Student: The target is the UPF0102 protein SAMN05216289_12260 from Pseudomonadota, or possibly one domain of it: MRSTGALFEDIALAHAQRDGLQLIARNFNCRFGELDLVMRDRDVVVFLEVRYRRSQGFGGGLDSVSAAKRDRLSKAASLFLQANPALGRQPCRFDVMAIGGTPDSPSIDWRRNAFDTQ

The starting design is a minibinder of 63 residues: SELKKLEKDIKQVKKEIRKLYKKYKKVKDKNSKEAKKLRSQITVQISYLLLLQREYRRAKRKQ

Predicted starting complex, target first:
């Protein structure tokens, strides 16, 4: 796990947990890629993509997740659910949490239902 | 005053975060117990900072 990435993932996890989400898994790897955080929001499985926002100036918002990335995330999510059958019949969603700034002056931008997979 | 106390607490928490982050950057093995402990300490302080900043904004609106 990369030094900066590990800290930002920990910040995202703590922020999501403060909002009431529960951790199911982190850093799930498969042939299609990686799922950063898999969380539970009541009966909904949340695939939470954590991004570090490089912008330091005006307009520093969430970056769109490309179509190629959305496809990879969708496929990885399907494999995760197949590996965890108890979760497979629950609704799911994809969230993006962009974290920027410095650790002592952080900005967190959490977009729920950031994209549809079908 | 409430605002003055919050400003002092915010400054102190930011200072602690900077100190912890400097230590964290020096740790070579980011999977070590030391690194994990520092990340935990940093995230706790960040959560407290965000709470203090929320309280500051609330107190500022009352003036």
């Amino acid at each position: 796990m990369r030094s900066t990435g590990a800290l930002f993932e920990d910040i995202a996890l703590a922020h999501a947990q403060r909002d009431g989400l529960q951790l199911i898994a982190r850093n799930f790897n498969c042939r299609f890629g990686e799922l950063d955080l898999v969380m539970r929001d009541r009966d909904v499985v949340v695939f939470l993509e954590v991004r570090y926002r490089r912008s330091q100036g005006f307009g520093g918002g969430l970056d769109s997740v490309s179509a190629a990335k959305r496809d990879r995330l969708s496929k990885a999510a399907s494999l995760f659910l197949q590996a965890n059958p108890a979760l497979g019949r629950q609704p799911c969603r994809f969230d993006v949490m962009a974290i920027g700034g410095t650790p002592d002056s952080p900005s967190i931008d959490w977009r729920r239902n950031a994209f549809d997979t079908q | 005053s409430e605002l003055k106390k919050l400003e002092k607490d915010i400054k102190q928490v930011k200072k602690e975060i900077r100190k912890l982050y400097k230590k964290y950057k020096k740790v070579k093995d980011k999977n070590s117990k030391e690194a994990k402990k520092l990340r935990s300490q940093i995230t706790v302080q960040i959560s407290y900072l965000l709470l203090l900043q929320r309280e500051y904004r609330r107190a500022k609106r009352k003036q």

Where do they meet?

Tutor: The binder's two helices lie against a helical stretch of the target that includes Ser3, Ala6, Leu7, Asp10 and Ile11, and against a nearby segment running from Pro103 to Pro106. The site offers nonpolar surface alongside two acidic residues, Asp10 and Asp104. All structures and outcomes here are computed, not measured, with each effect judged by comparing predicted interfaces.

Student: Call the best design so far the reference, beginning with the starting design. What does the binder substitution R54W do? Arg54, in helix 2, has no steady contact with the target.

Tutor: This variant is a poorer predicted binder. Trp54 finds no lasting partner either, so the contacts do not explain the loss.

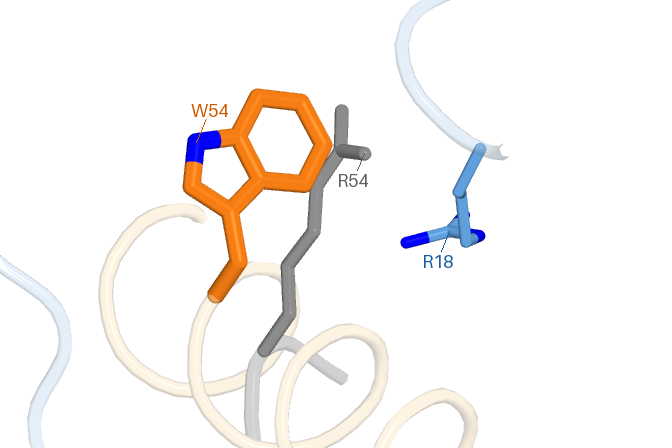
R54W near target Arg18, with the old side chain in gray, the new one in orange and the target in blue. Here and below, any dashes link polar atoms that lie close in one sampled model; some don't hold up in repeat predictions, and the text doesn't count them.

Student: What about K14W, R18E and K30Y together? In helix 1, binder Lys14 and Arg18 rest against target Asp104, the arginine forming a salt bridge. Lys30, in the binder's loop, touches target Ser3.

Tutor: They are predicted to weaken binding greatly, and the variant cannot be placed reliably on the target. Glu18 would replace attraction to target Asp104 with repulsion, a plausible cause, though either new aromatic ring could contribute.

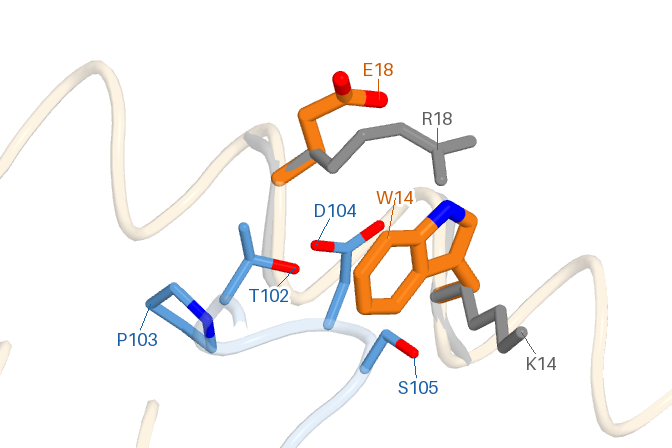
K14W and R18E, overlaid on the reference pose, by target Pro103, Asp104 and Ser105.

Student: Suppose Lys14 and Lys30 change through K14E and K30M, along with L49Y. Leu49, in helix 2, only grazes target Asp104 and Pro106.

Tutor: That gives a far poorer predicted binder, with no dependable bound arrangement. Glu14 may repel target Asp104, or Tyr49 may crowd that segment, but the effects cannot be separated.

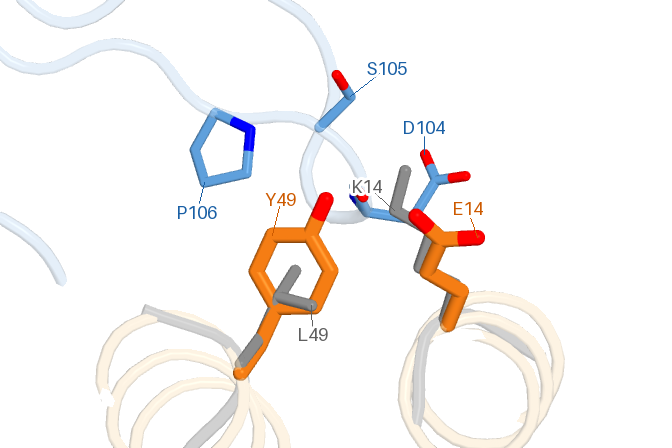
L49Y and K14E, overlaid on the reference pose, by target Asp104, Ser105 and Pro106.

Student: And R39N alone? Arg39, in helix 2, lies against target Ala6 and Leu7 and forms a salt bridge with target Asp10.

Tutor: Predicted binding weakens sharply, and the binder's placement becomes uncertain. Asparagine is short and neutral, so it probably supplies neither the charge that pairs with target Asp10 nor the long stem that covers the neighboring surface.

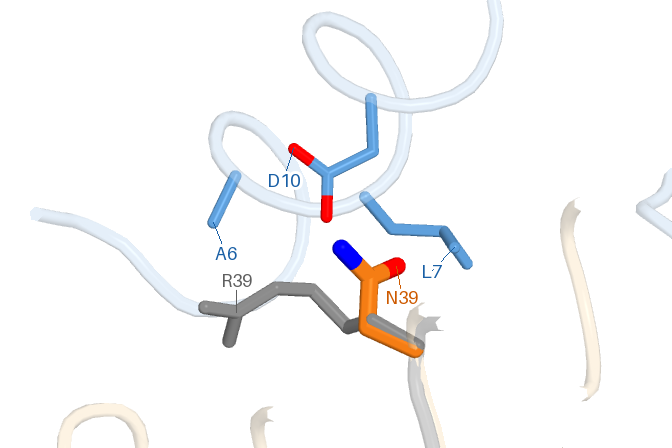
R39N, overlaid on the reference pose, by target Ala6, Leu7 and Asp10.

Student: How do I17L, Y24R and K30L fare? In helix 1, Ile17 sits against target Pro103 and Asp104, while Tyr24 hydrogen-bonds to the backbone of target Ser3, the residue binder Lys30 touches.

Tutor: The variant is a much poorer predicted binder, and its contacts cannot be read with confidence. It may disturb both the Ser3 and Pro103 regions of the target at once.

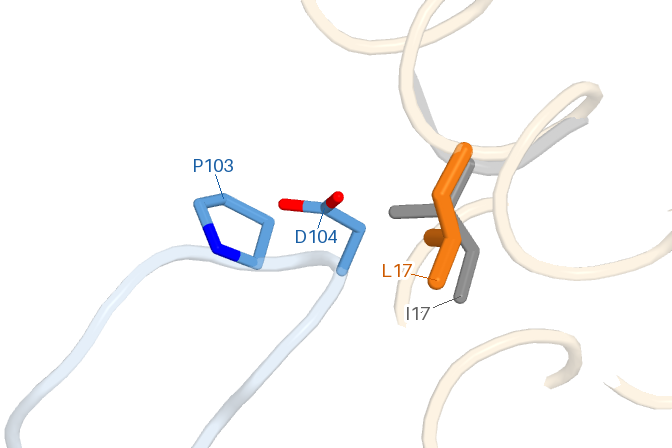
I17L, overlaid on the reference pose, by target Pro103 and Asp104.

Student: What happens with Y21E? Tyr21, in helix 1, presses against target Leu7 and Pro103.

Tutor: This is predicted to weaken binding severely, leaving no trustworthy pose. Both target partners are nonpolar, so replacing a broad ring with a carboxylate likely removes packing and puts a charge where water cannot easily reach it.

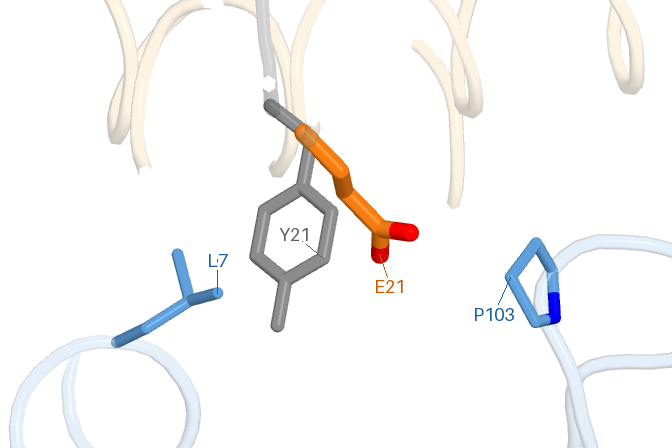
Y21E beside target Leu7 and Pro103.

Student: Consider K14R, N31D and L51M. Lys14 touches target Asp104, Asn31 in the binder's loop brushes target Met1, and Leu51 in helix 2 has no regular target partner.

Tutor: Predicted binding is about the same, so the starting design remains the reference. Arg14 stays against target Asp104, adding a salt bridge and a hydrogen bond to its backbone. Asp31 and Met51 engage the target as little as their predecessors. Extra contacts evidently need not improve a variant overall.

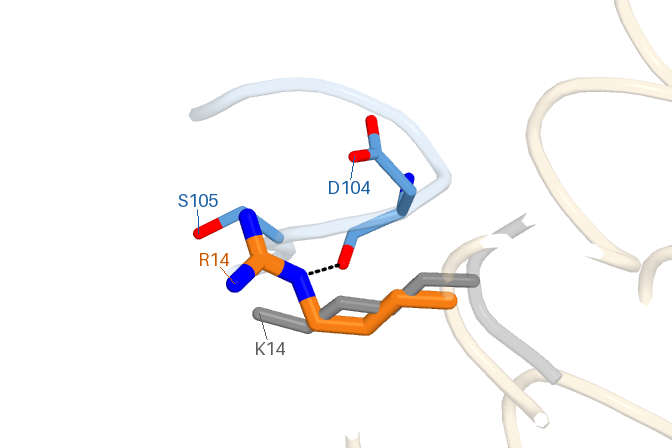
K14R beside target Asp104 and Ser105.

Student: What about I46V? Ile46, in helix 2, is in contact with target Ile11 and Pro103.

Tutor: This variant is a better predicted binder and becomes the reference. Val46 keeps both partners. Valine retains isoleucine's branching near the backbone but is a carbon smaller, so it may fit more comfortably, although the unchanged contacts do not establish that.

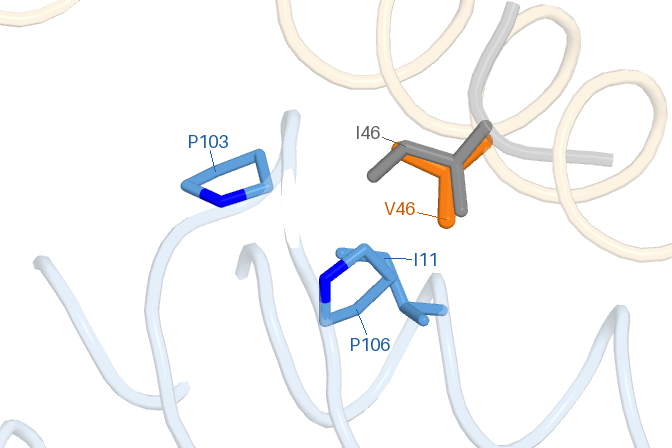
I46V among target Ile11, Pro103 and Pro106.

Student: From there, what do K14R, V46G and L50V do? Val46 meets target Ile11 and Pro103, Lys14 now only skims target Asp104, and Leu50 in helix 2 lightly touches target His15, Pro106 and Ile108.

Tutor: They are predicted to weaken binding greatly, with no reliable placement. Glycine removes the side chain and tends to destabilize helices, making V46G a reasonable suspect, but L50V may also matter.

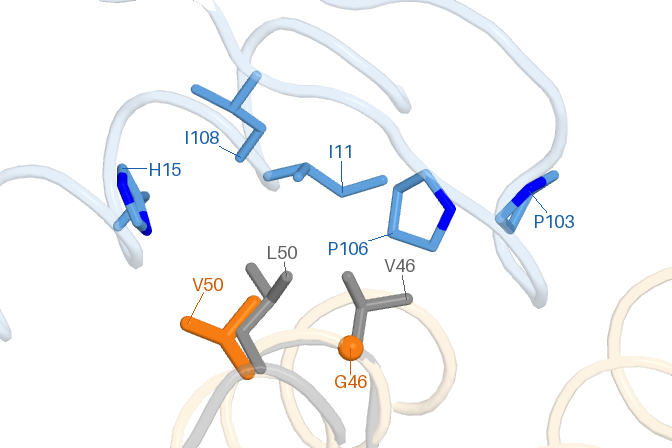
L50V and V46G, overlaid on the reference pose, by target Ile11, His15, Pro103, Pro106 and Ile108.

Student: And I17K, Y21F and K30E? Ile17 contacts target Pro103 and Asp104, Tyr21 covers target Leu7 and Pro103, and Lys30 meets target Ser3.

Tutor: The result is a far poorer predicted binder whose position on the target is unresolved. Lys17 might seem suited to target Asp104, but its charge may sit badly against the adjacent proline. The other substitutions could share the blame.

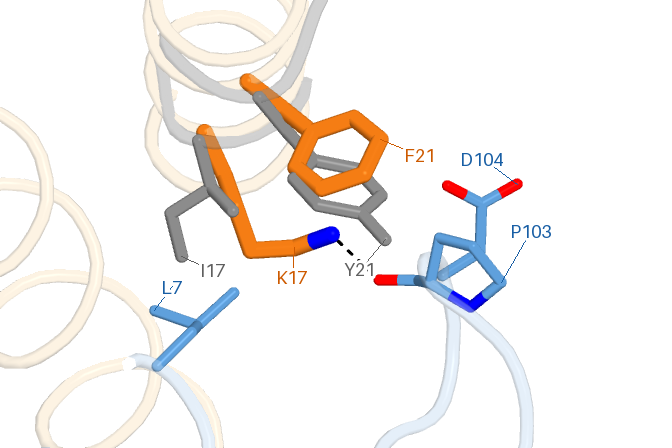
I17K and Y21F beside target Leu7, Pro103 and Asp104.

Student: What of Q12A, A35G and S47M? Gln12 in helix 1 and Ala35 in helix 2 make no steady target contact, while Ser47 in helix 2 just reaches the target's Ala14 and Arg18.

Tutor: Predicted binding is much weaker, and no convincing pose emerges. The old contacts explain little. Methionine might be too large at position 47, or Gly35 might loosen the binder's helix.

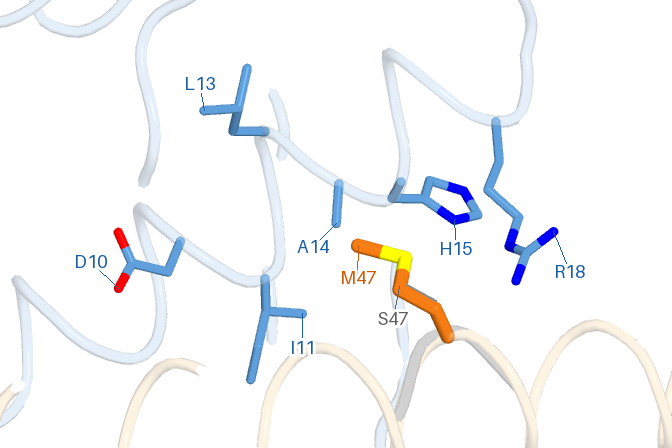
S47M, overlaid on the reference pose, by target Ile11, Ala14, His15 and Arg18.

Student: What does Y21F do by itself, where the tyrosine lies against target Leu7 and Pro103?

Tutor: It makes a poorer predicted binder. Phe21 still touches both residues, so the contacts leave the loss unexplained. Since glutamate fares far worse here, I infer that the ring provides useful packing and the hydroxyl adds something further.

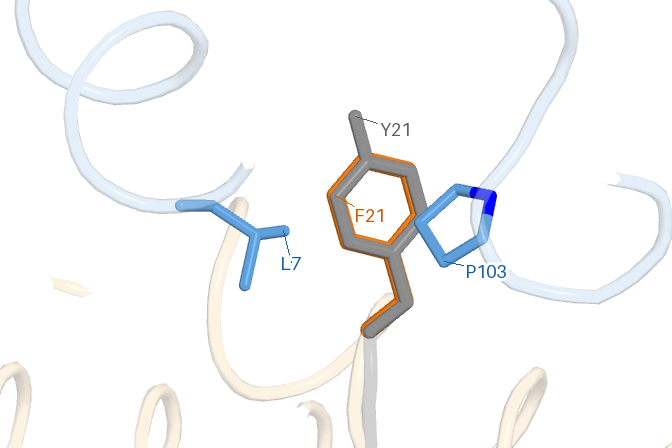
Y21F beside target Leu7 and Pro103.

Student: How about K14E, K30M and R39H? The two lysines lie by target Asp104 and Ser3, respectively, and Arg39 spans target Ala6, Leu7 and Asp10.

Tutor: Together they are predicted to weaken binding drastically, leaving the pose in doubt. Histidine is shorter than arginine and mostly neutral, so losing the salt bridge to target Asp10 would fit the R39N result. However, K14E and K30M also appear in another much poorer variant.

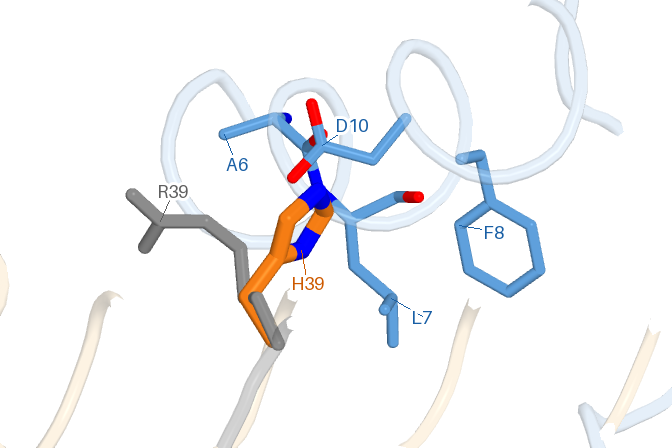
R39H, overlaid on the reference pose, by target Ala6, Leu7, Phe8 and Asp10.

Student: Take E34K, I42V and T43V, all in helix 2. Glu34 has no stable target contact, Ile42 leans on target Leu7, and Thr43 on target Asp10.

Tutor: Predicted binding is essentially unchanged, and the reference stays. Lys34 finds no steady partner, Val42 keeps target Leu7, and Val43 reaches target Ile11 as well as Asp10. Binder Leu49 and Leu50 gain packing against target Pro106, and Leu50 against target His15. Meanwhile, binder Tyr24 loses its hydrogen bond to target Ser3 and its contact with target Leu7, so gains and losses may cancel.

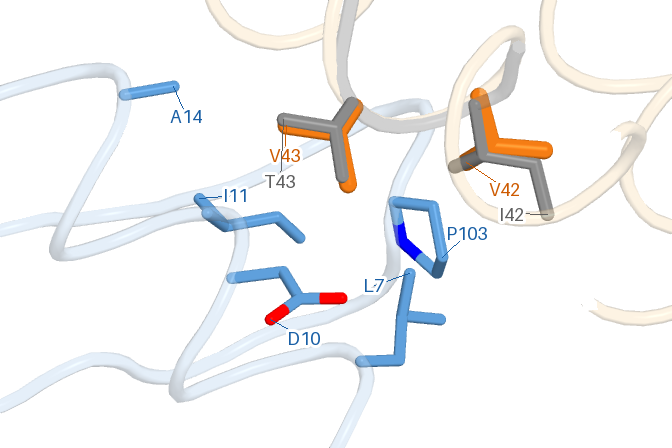
T43V and I42V near target Leu7, Asp10, Ile11, Ala14 and Pro103.

Student: What about I17L alone, where the isoleucine rests on target Pro103 and Asp104?

Tutor: It is predicted to weaken binding. Leu17 keeps both partners, and binder Lys14, Ile42 and Leu49 even gain contacts with target Asp104, Pro103 and Pro106, respectively. Those gains do not explain a loss, but isoleucine's branching may fit this target loop better.

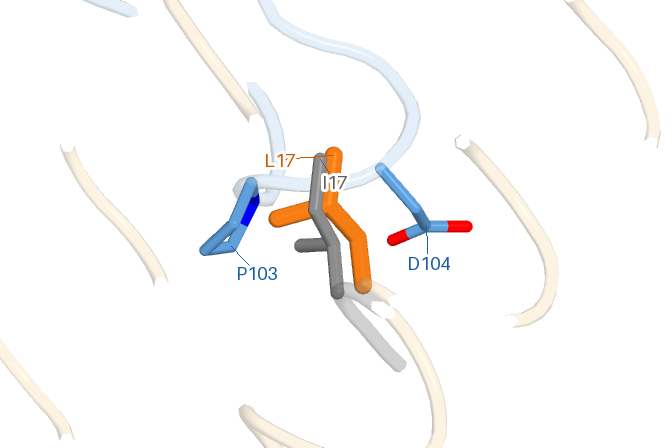
I17L beside target Pro103 and Asp104.

Student: And K14R, E16V and T43V? Lys14 grazes target Asp104, Glu16 in helix 1 has no consistent target partner, and Thr43 touches target Asp10.

Tutor: This is a better predicted binder, and all three substitutions enter the reference. Arg14 hydrogen-bonds to the backbone of target Asp104, Val43 touches target Asp10 and Ile11, and binder Leu49 settles against target Pro106. Val16 makes no steady target contact. Exchanging threonine's hydroxyl for a methyl plausibly suits target Ile11. Still, K14R and T43V each also occur in a variant with no net gain, so no single substitution earns the credit.

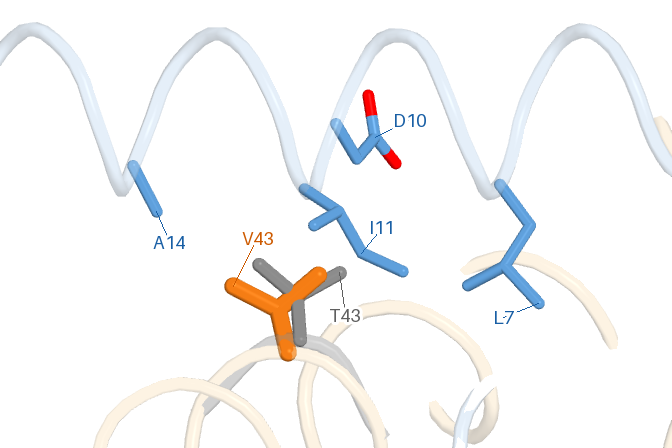
T43V beside target Leu7, Asp10, Ile11 and Ala14.

Student: What do I17L, R18K and R39H do? Ile17 meets target Pro103 and Asp104, while binder Arg18 and Arg39 form salt bridges with target Asp104 and Asp10, respectively.

Tutor: They give a far poorer predicted binder with no credible pose, so none is kept. I17L is already unfavorable alone, and His39 probably gives up a salt bridge. Lys18 preserves the charge, but its own effect is unknown.

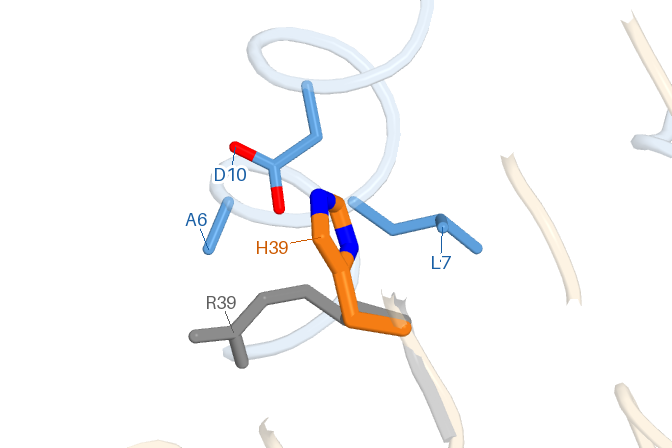
R39H, overlaid on the reference pose, by target Ala6, Leu7 and Asp10.

Student: Which design comes out best overall?

Tutor: The one carrying K14R, E16V, T43V and I46V. It is a far better predicted binder than the starting design, and its interface is modelled with confidence. Its sequence is: SELKKLEKDIKQVRKVIRKLYKKYKKVKDKNSKEAKKLRSQIVVQVSYLLLLQREYRRAKRKQ

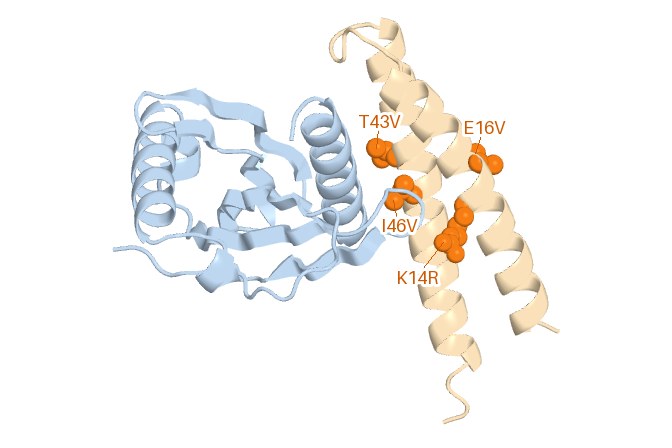
The whole final complex, with the target pale blue, the binder pale orange and side chains that differ from the start as orange spheres.

Student: So what does this target want from a binder?

Tutor: The predictions favor a closely fitted, largely nonpolar center over target Leu7, Ile11 and Pro103. Binder Ile17 and Tyr21 are preferred even over their near relatives, leucine and phenylalanine. Valine is favored over isoleucine at position 46, with branched nonpolar side chains at 42 and 43 and Leu49 completing the patch.

Around it, they favor long, positively charged side chains facing the target's aspartates: binder Arg39 for target Asp10, and binder Arg18 and Arg14 for target Asp104. The evidence is clearest for Arg39, since the others change only in combinations. Binder Tyr24 and Lys30 cover the edge at target Ser3.

The predictions argue against shortening and neutralizing Arg39 or putting an acid at position 21. More tentatively, because these come in groups, they disfavor acids facing target Asp104, a charge at binder position 17, extra bulk at 47 or 49, and glycine in helix 2.